Changes to an antibody Fv modelled against a Rhodobacterales NAD-binding protein

Target, an NAD-binding protein from Rhodobacterales: MTAKVLNNMLAASHTAMTRLVLDWGDTQGVDEDKLLALIASASGQNWLASGFDAIEFARDGFGDDNSIGILAKDVSAALYIAPDSNTALPEAVQTAIRQLKPRVKS

Starting Fv, numbered sequentially along each chain: VH: EVQLVQSGAELKKPGESLKISCKASGYSFELHDVVWVRQMPGEGLEWMGSILPALDEIRYSLSFEGRVTFSVDKSTTTAYLQWSSLKVSDSAIYYCAREIYFFPPIDYFDPWGQGTLVTVSS VL: DIVMTQSPSSLSASVGDRVTITCRASQSIGFLLNWYQQKPGKAPKVLIYAASRLQSGIPSRFSGSGSGSHFTLTISSLQPEDFATYYCQEYYSYGPLTFGQGTKVEIK

Structure prediction before any mutation:
Amino acid sequence: MTAKVLNNMLAASHTAMTRLVLDWGDTQGVDEDKLLALIASASGQNWLASGFDAIEFARDGFGDDNSIGILAKDVSAALYIAPDSNTALPEAVQTAIRQLKPRVKS
Amino acid sequence: EVQLVQSGAELKKPGESLKISCKASGYSFELHDVVWVRQMPGEGLEWMGSILPALDEIRYSLSFEGRVTFSVDKSTTTAYLQWSSLKVSDSAIYYCAREIYFFPPIDYFDPWGQGTLVTVSS
Amino acid sequence: DIVMTQSPSSLSASVGDRVTITCRASQSIGFLLNWYQQKPGKAPKVLIYAASRLQSGIPSRFSGSGSGSHFTLTISSLQPEDFATYYCQEYYSYGPLTFGQGTKVEIK
């Protein structure tokens, strides 16, 4: 349980950040496919970015019972079992996850 | 090629100890939970708990906590289920299984061992 | 604890029939449900995971549907080798992981 919850906190972080990076790329006219290909071969590599086209929920917005919403649930579980006063980063990740909107394929 | 092979059937008396085994092959044994499931005669499946070999993280169902012990030997890729004092009510088939866990949450048991029949009678 | 209730407890059907088994959860579990098949004298085997995803190597006559608290397993054309007991399992909990009580399918 603990190992799964901690791993999924990282998955939530990757999801929040990858989605933000793609959104910012859009505002700068960066092609999504090219940016993902660059990330896949660079230090920003992560499972969501590398699997973006294959992962069915990669473009989803937040829903209570969808994969995105379950990431928020996993961050809550991590916060519960880790009595650490340093909670600002996980809470920010959770907030970002809850604000995700569906991403339209360009 | 991924296999879990369990030790053979046991015929025991109440009060005896028992340790049954589950030998794993064909995968990274340390990185997947081994799950134990009980099936009493003519009944359904009961999750007993799990052990993650890499971290020795053990979880028992409340029904089994204090009644059984899980352990692993990483050098032989073998998981063990152990009783210190068997009861007639422990008569059942006991399965081990590999837990597959991956996000977007996928969590199921595959493969299963063939089962170990434990019969406890006076 | 989440209670998983299957219906029917048993059924008999003919080869070629469409068979539907239901599983109800005592609370919403999203899509976090598996289906297992257990043939007599054999270990269980996973058929469906994540409510509707077919495991590799499982015939396409098996399908799963549902979300929230109501789920179904469907066998579109029952075959003789489908004589078995079928179990649903929730994995919404971080533990225990609860199985349904089982549905026994007998071939006429």
């Amino acid at each position: 349980m603990t190992a799964k919850v901690l791993n999924n906190m990282l998955a939530a972080s990757h999801t929040a950040m990858t989605r933000l990076v793609l959104d910012w790329g859009d505002t700068q006219g960066v092609d999504e496919d090219k940016l993902l290909a660059l990330i896949a071969s660079a230090s920003g590599q992560n499972w969501l970015a590398s699997g973006f086209d294959a992962i069915e929920f990669a473009r989803d917005g937040f829903g209570d019972d969808n994969s995105i919403g379950i990431l928020a649930k996993d961050v809550s579980a991590a916060l519960y079992i880790a009595p650490d006063s340093n909670t600002a980063l996980p809470e920010a990740v959770q907030t970002a996850i809850r604000q995700l909107k569906p991403r339209v394929k360009s | 090629e991924v296999q879990l092979v369990q030790s053979g059937a046991e015929l025991k008396k109440p009060g005896e100890s028992l340790k049954i085994s589950c030998k794993a092959s064909g995968y990274s044994f340390e990185l997947h939970d081994v799950v134990w499931v009980r099936q009493m005669p003519g009944e359904g499946l009961e999750w007993m708990g799990s052990i993650l070999p890499a971290l020795d993280e053990i979880r028992y169902s409340l029904s089994f906590e204090g009644r059984v012990t899980f352990s692993v030997d990483k050098s032989t890729t073998t998981a063990y289920l152990q009783w210190s004092s068997l009861k007639v009510s422990d008569s059942a088939i006991y399965y081990c299984a590999r837990e597959i866990y991956f996000f977007p949450p996928i969590d199921y048991f595959d493969p299963w061992g063939q089962g170990t029949l434990v019969t406890v009678s006076s | 604890d989440i209670v998983m209730t299957q219906s029917p407890s048993s059924l008999s059907a003919s080869v070629g029939d469409r068979v539907t088994i239901t599983c109800r959860a005592s609370q919403s579990i999203g899509f976090l449900l598996n289906w297992y098949q257990q043939k007599p004298g054999k270990a269980p085997k996973v058929l469906i995971y994540a409510a509707s995803r077919l495991q590799s190597g499982i015939p396409s006559r098996f399908s799963g549907s549902g979300s929230g608290s109501h789920f179904t397993l469907t066998i579109s054309s029952l075959q003789p080798e489908d004589f078995a007991t079928y179990y649903c399992q929730e994995y919404y909990s971080y533990g225990p992981l609860t199985f349904g009580q089982g549905t026994k399918v007998e071939i006429k």

All structures and binding outcomes described here were predicted by computer, and none was measured.

Variant 1. Heavy E99A probably impaired binding, according to the prediction. In the starting design, this CDR-H3 glutamate formed a salt bridge with target K4. Alanine, short and uncharged, made no lasting contact. Losing the charge pair was the likely cost, which a new hydrogen bond from light Y94 to target K73 apparently did not cover. The starting design remained the current lead.

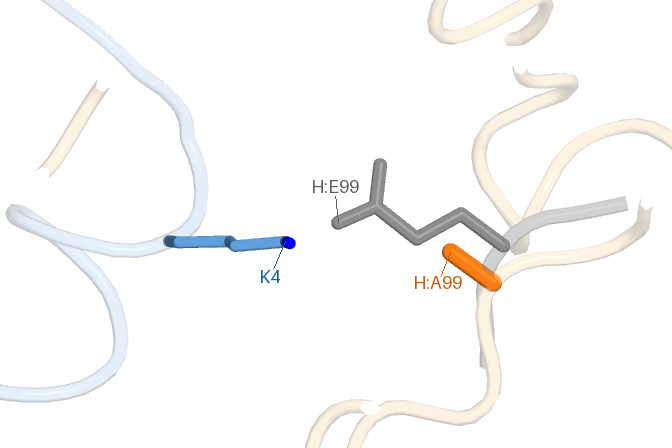
Heavy E99A beside target K4, with the old side chain in gray, the new one in orange and the target's residues in blue. Each close-up shows one of several predicted models, with close polar atoms joined by dashes; the text counts only contacts that most of the models share.

Variant 2. Heavy R59K was expected to leave the complex with the target about as strong as before. The CDR-H2 arginine had rested against target M1, with its positive charge near that of target K4. Lysine only grazed M1 and no longer sat close to K4. A small loss of packing may have been balanced by less repulsion. The change was not kept.

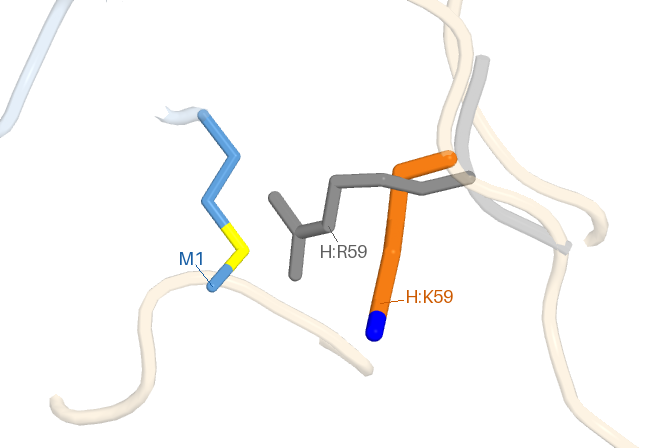
Heavy R59K beside target M1.

Variant 3. With light G30D, predicted affinity decreased relative to the current lead. The glycine in CDR-L1 had made only glancing contact with target D65. Aspartate packed against target K73 and formed a salt bridge with it, but light Y92 lost its own packing on that lysine. The new pair may have displaced a better interaction, while also bringing negative charge near target D64 and D65. Glycine stayed.

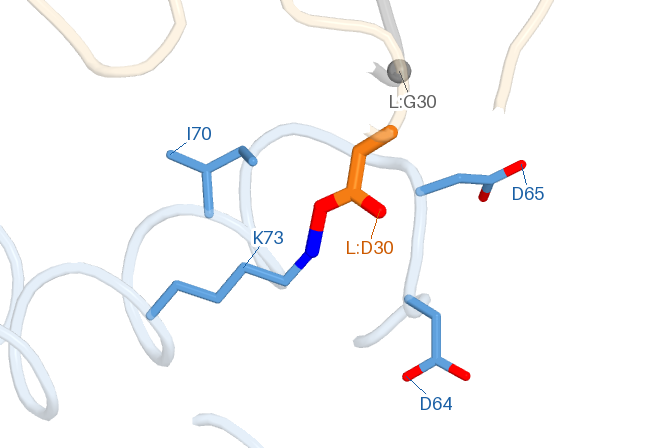
Light G30D with target D64, D65, I70 and K73.

Variant 4. The light Y92V variant showed reduced binding in the prediction. This CDR-L3 tyrosine had lain against target K73 and hydrogen-bonded to it through its backbone. Valine kept neither contact. Although it has the same backbone atoms, its short, branched side chain probably could not hold the loop against the lysine as the ring had. Tyrosine was retained.

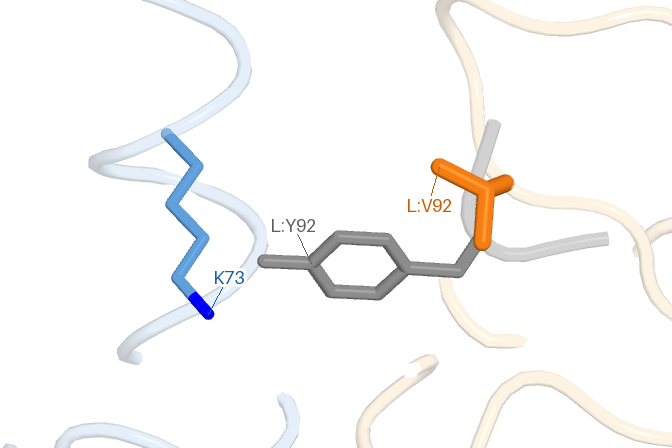
Light Y92V beside target K73.

Variant 5. The substitution heavy P104F was predicted to outperform the current lead. Proline, in CDR-H3, had packed against target F57. Phenylalanine kept that contact and also reached target S67, I70 and L71, a largely hydrophobic patch well suited to an aromatic ring. The rest of the loop adjusted, with heavy F102 settling against target A3 and N7, and light Y94 gained a hydrogen bond to target K73. Meanwhile, heavy E99 lost its salt bridge to target K4, heavy Y101 its hydrogen bond to target N8, and heavy F103 its packing on target W47. The broader nonpolar contact seemed to outweigh these losses, and this variant became the current lead.

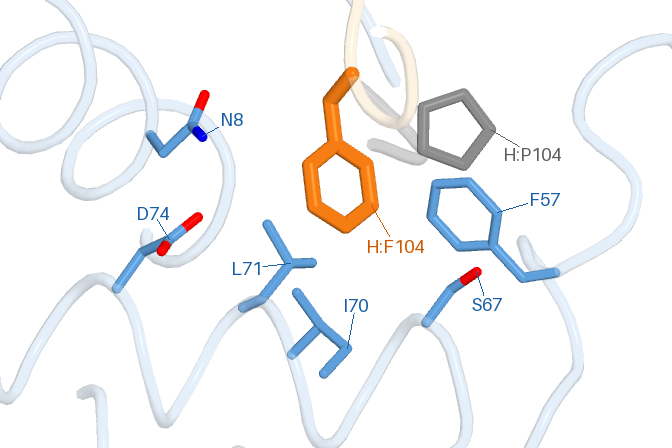
Heavy P104F with target N8, F57, S67, I70, L71 and D74.

Variant 6. In the presence of heavy F104N + light Y94F, predicted binding appeared greatly diminished. The small, polar asparagine gave up the hydrophobic patch and merely brushed target F57. In CDR-L3, phenylalanine still packed on target M1, V5 and A77, but it lacked the tyrosine hydroxyl and lost the hydrogen bonds to target K73 and D74. The heavy E99 salt bridge returned without rescuing the design. Either change could have been costly, and their shares could not be separated. Both were discarded.

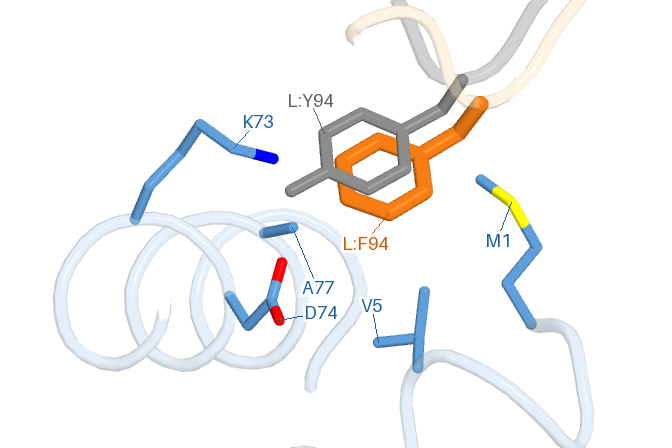
Light Y94F with target M1, V5, K73, D74 and A77.

Variant 7. Light S28Y + light G30R probably impaired binding severely, as modelled. Both positions lay in CDR-L1. Tyrosine lost the serine's hydrogen bond to target D65 and found no steady partner. Arginine reached much further than glycine, packing on target D64 and I70 and hydrogen-bonding to the backbone of target D64 and G69. These new contacts did not account for so large a drop. Two bulky side chains may have fitted the loop poorly, but neither could be blamed alone. The pair was dropped.

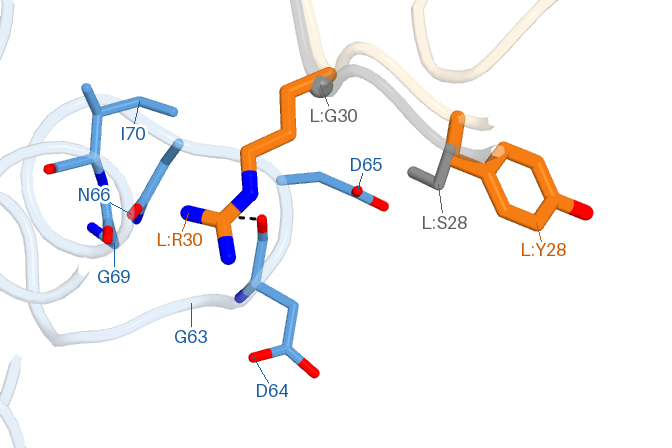
Light S28Y + light G30R with target D64, D65, N66, G69 and I70.

Variant 8. Light G30A was expected to strengthen the complex with the target. The added methyl group turned a glancing contact with target D65 into real packing, although heavy E57 lost a hydrogen bond to the backbone of target M1. Alanine plausibly filled a small gap without the charge or bulk of aspartate and arginine. It also restricts the backbone more than glycine does, which may have steadied CDR-L1. This variant became the current lead, carrying heavy P104F + light G30A.

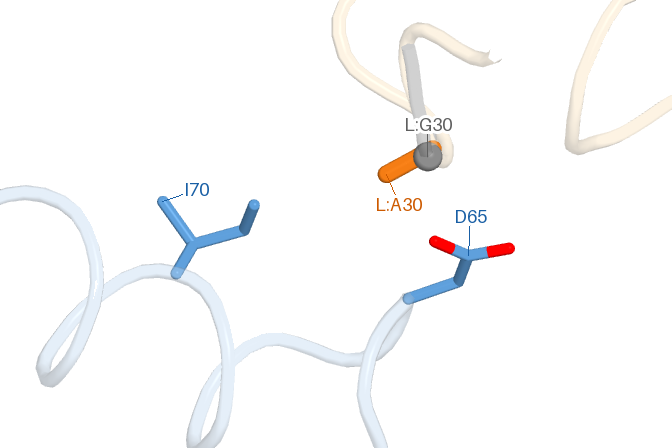
Light G30A with target D65 and I70.

Variant 9. With light A30L, predicted affinity fell far below that of the current lead. Leucine packed on target I70 in place of D65, and light Y94 lost its packing against target D74. Leucine against isoleucine is ordinarily a good match, so size was the likelier problem than chemistry. Every side chain larger than alanine tried here had appeared in a poorer design, suggesting that the space was tight. Alanine stayed.

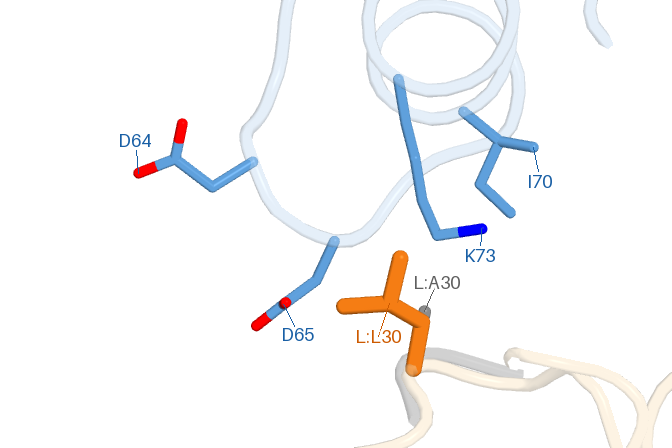
Light A30L with target D64, D65, I70 and K73.

Variant 10. The light Y91G variant showed sharply reduced binding in the prediction. This CDR-L3 tyrosine had scarcely reached target K4, and glycine had no stable contact at all. Heavy E57 and E99 even gained contacts, with target M1 and K4 respectively, so the interface contacts did not explain the result. The ring may have supported the neighbouring loops from within the Fv, where glycine would leave a cavity and a looser backbone. The change was rejected.

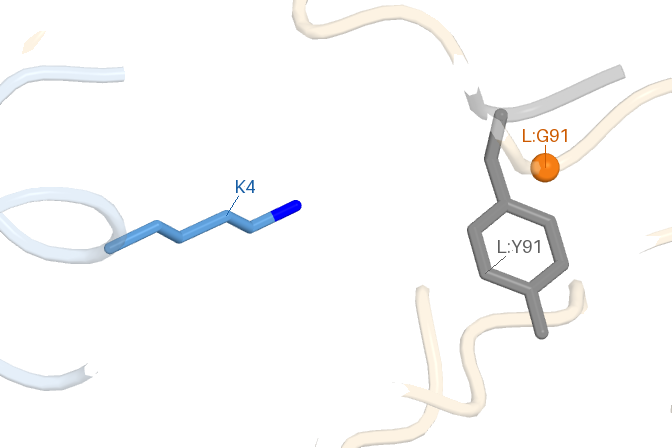
Light Y91G beside target K4.

Variant 11. The substitution set light F31Y + light Y94K was predicted to underperform the current lead by a wide margin. In CDR-L1, Y31 preserved the packing on target N66, S67 and I70 and added a hydrogen bond to S67. Light K94 formed a salt bridge with target D74 and a backbone hydrogen bond with target M1, but gave up the ring's broad packing on target M1, V5, K73, D74 and A77. Light Y92 also lost its backbone hydrogen bond to target K73. The missing ring was a plausible cause, though the changes were not tested separately. Neither was kept.

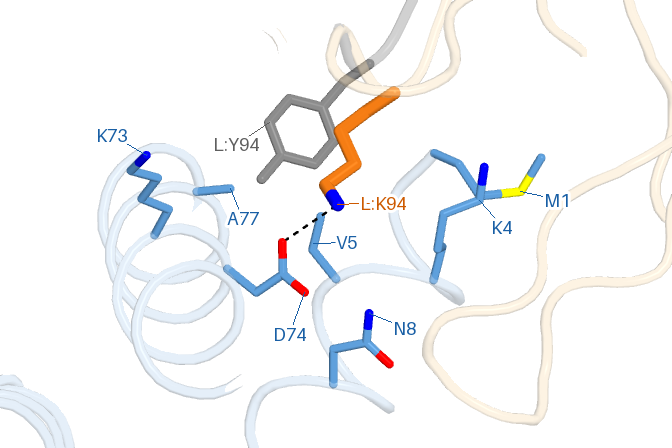
Light Y94K with target M1, K4, V5, K73, D74 and A77.

Variant 12. In the presence of light Y92H, predicted binding appeared diminished. Histidine, unlike the earlier valine, still packed on target K73, but the backbone hydrogen bond was lost again. New contacts from heavy F102 to target N7 and from light A30 to target I70 did not make up the difference. Together, the two replacements suggested that tyrosine helped place the CDR-L3 backbone where it could bond to K73. The current lead stood.

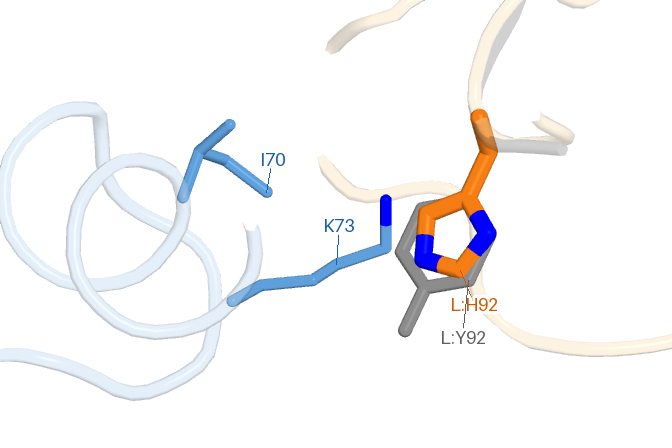
Light Y92H with target I70 and K73.

Variant 13. Light Y94H probably impaired binding, judging by the prediction. Histidine kept the packing on target M1, V5 and A77 but lost both packing and hydrogen bonding with target K73 and D74. Its ring can form hydrogen bonds, yet it was presumably too short to put a polar group where the tyrosine hydroxyl had been. Tyrosine remained in place.

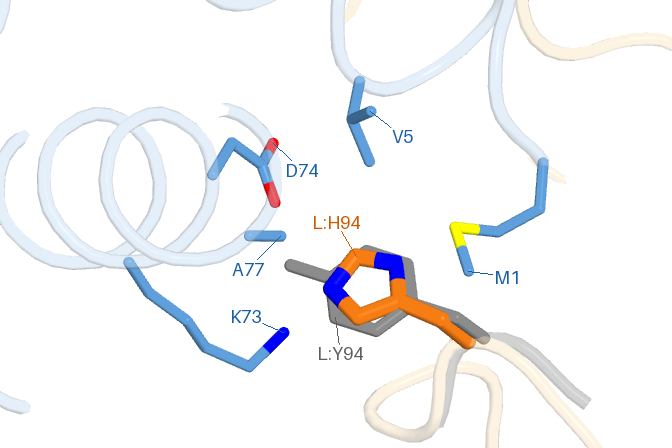
Light Y94H with target M1, V5, K73, D74 and A77.

Variant 14. Heavy L52M was expected to leave the strength of the complex essentially unchanged. The CDR-H2 leucine had only skimmed target A3, and methionine made no persistent contact. Nearby, heavy L55 came to pack on target A3 and heavy E57 regained its hydrogen bond to the backbone of target M1. This peripheral position seemed indifferent to an exchange of similar hydrophobic side chains. Leucine was kept.

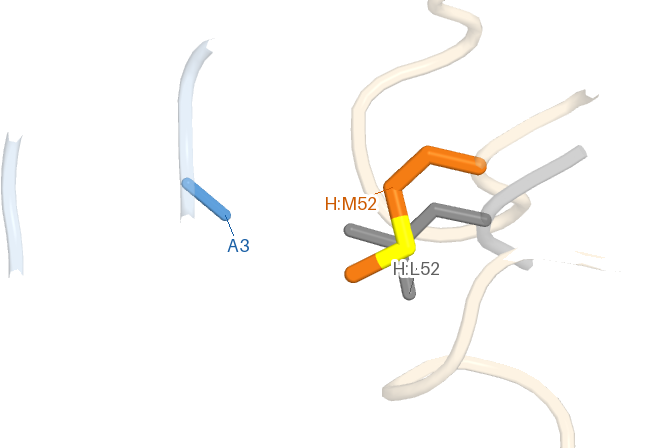
Heavy L52M beside target A3.

Variant 15. With heavy D107L, predicted affinity decreased steeply relative to the current lead. The CDR-H3 aspartate had formed a salt bridge with target K4, whereas leucine could only pack against that lysine. Heavy D33 and E99 formed salt bridges with K4 instead, but light Y94 lost its contacts with target K73 and A77. Other acidic residues were evidently no substitute, perhaps because D107 paired with the lysine in an arrangement that also suited the light chain. The change was discarded.

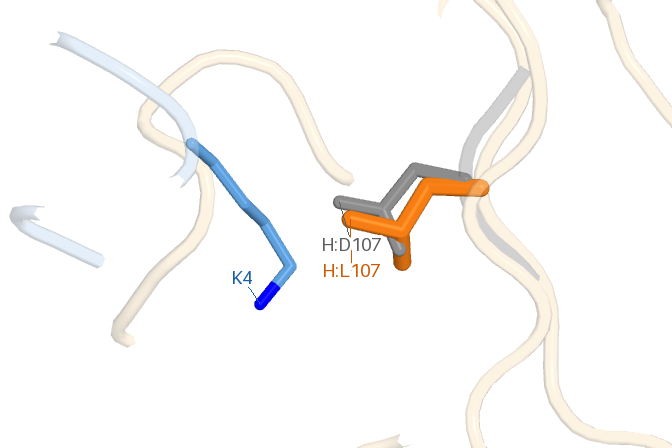
Heavy D107L beside target K4.

Variant 16. The light Y94I variant showed reduced binding in the prediction. Like phenylalanine and histidine, isoleucine packed on target M1, V5 and A77 while losing target K73 and D74. The recurring pattern suggested that several side chains could cover the nonpolar part of this site, but that only tyrosine, among those tried, served the charged part as well. The current lead was unchanged.

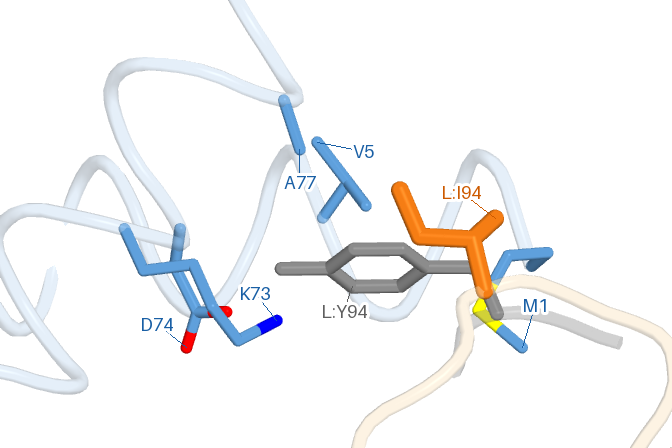
Light Y94I with target M1, V5, K73, D74 and A77.

Variant 17. The substitution set heavy Y101I + light S28P was predicted to outperform the current lead. In CDR-H3, isoleucine packed on target K4 as tyrosine had, and the tyrosine's hydrogen bond to target N8 had already disappeared with heavy P104F. In CDR-L1, proline gave up the serine's hydrogen bond to target D65 and made no steady contact. Elsewhere, heavy F102 gained packing on target K4, and heavy E57 gained hydrogen bonds to the backbone of target M1 and A3. A closer fit at the target's N-terminus or a stiffer CDR-L1 could have helped, but neither change could be credited alone. Both were carried forward.

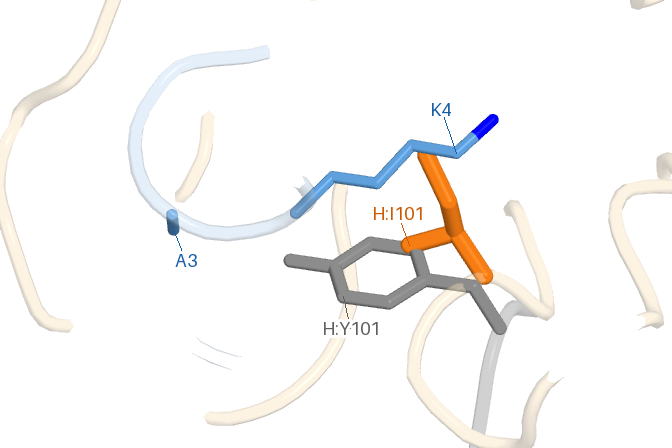
Heavy Y101I with target A3 and K4.

The best design overall carried heavy Y101I + heavy P104F + light S28P + light G30A. It was predicted to bind far better than the starting design, and its interface was modelled with confidence.

Final Fv: VH: EVQLVQSGAELKKPGESLKISCKASGYSFELHDVVWVRQMPGEGLEWMGSILPALDEIRYSLSFEGRVTFSVDKSTTTAYLQWSSLKVSDSAIYYCAREIIFFFPIDYFDPWGQGTLVTVSS VL: DIVMTQSPSSLSASVGDRVTITCRASQPIAFLLNWYQQKPGKAPKVLIYAASRLQSGIPSRFSGSGSGSHFTLTISSLQPEDFATYYCQEYYSYGPLTFGQGTKVEIK

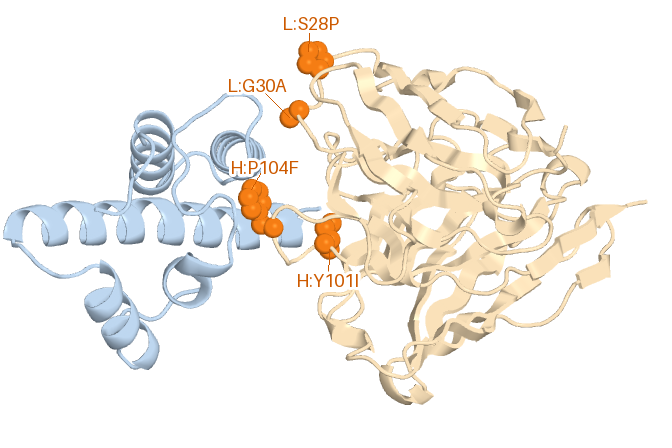
The whole final complex, with the target in pale blue, the binder in pale orange and the side chains that differ from the start as orange spheres.

For this target, the predictions favored a large aromatic side chain at heavy 104, against target F57, S67, I70 and L71, with light F31 and L32 also covering I70. They favored aspartate at heavy 107 to pair with target K4, while heavy I101 and F102 packed along that lysine. Heavy E99 mattered in the starting design, although its salt bridge was absent from the final one. Heavy E57, bonding to the target's N-terminal backbone, and light R53, paired with target E56, were also part of the final interface but were never varied.

On the light chain, the predictions favored tyrosine at 94 to span the nonpolar target M1, V5 and A77 and the charged K73 and D74, tyrosine at 92 against target K73, and a side chain as small as alanine at 30 beside target D65. The hydrogen bond from light S28 proved dispensable in the final combination, and conservative changes at heavy 52 and 59 made little difference. The predictions argued against bulk or charge at light 30, a hydrophobic replacement for heavy D107, and removing light Y91, despite its slight contact with the target. They also argued against trusting a new salt bridge or hydrogen bond that came at the expense of established contacts.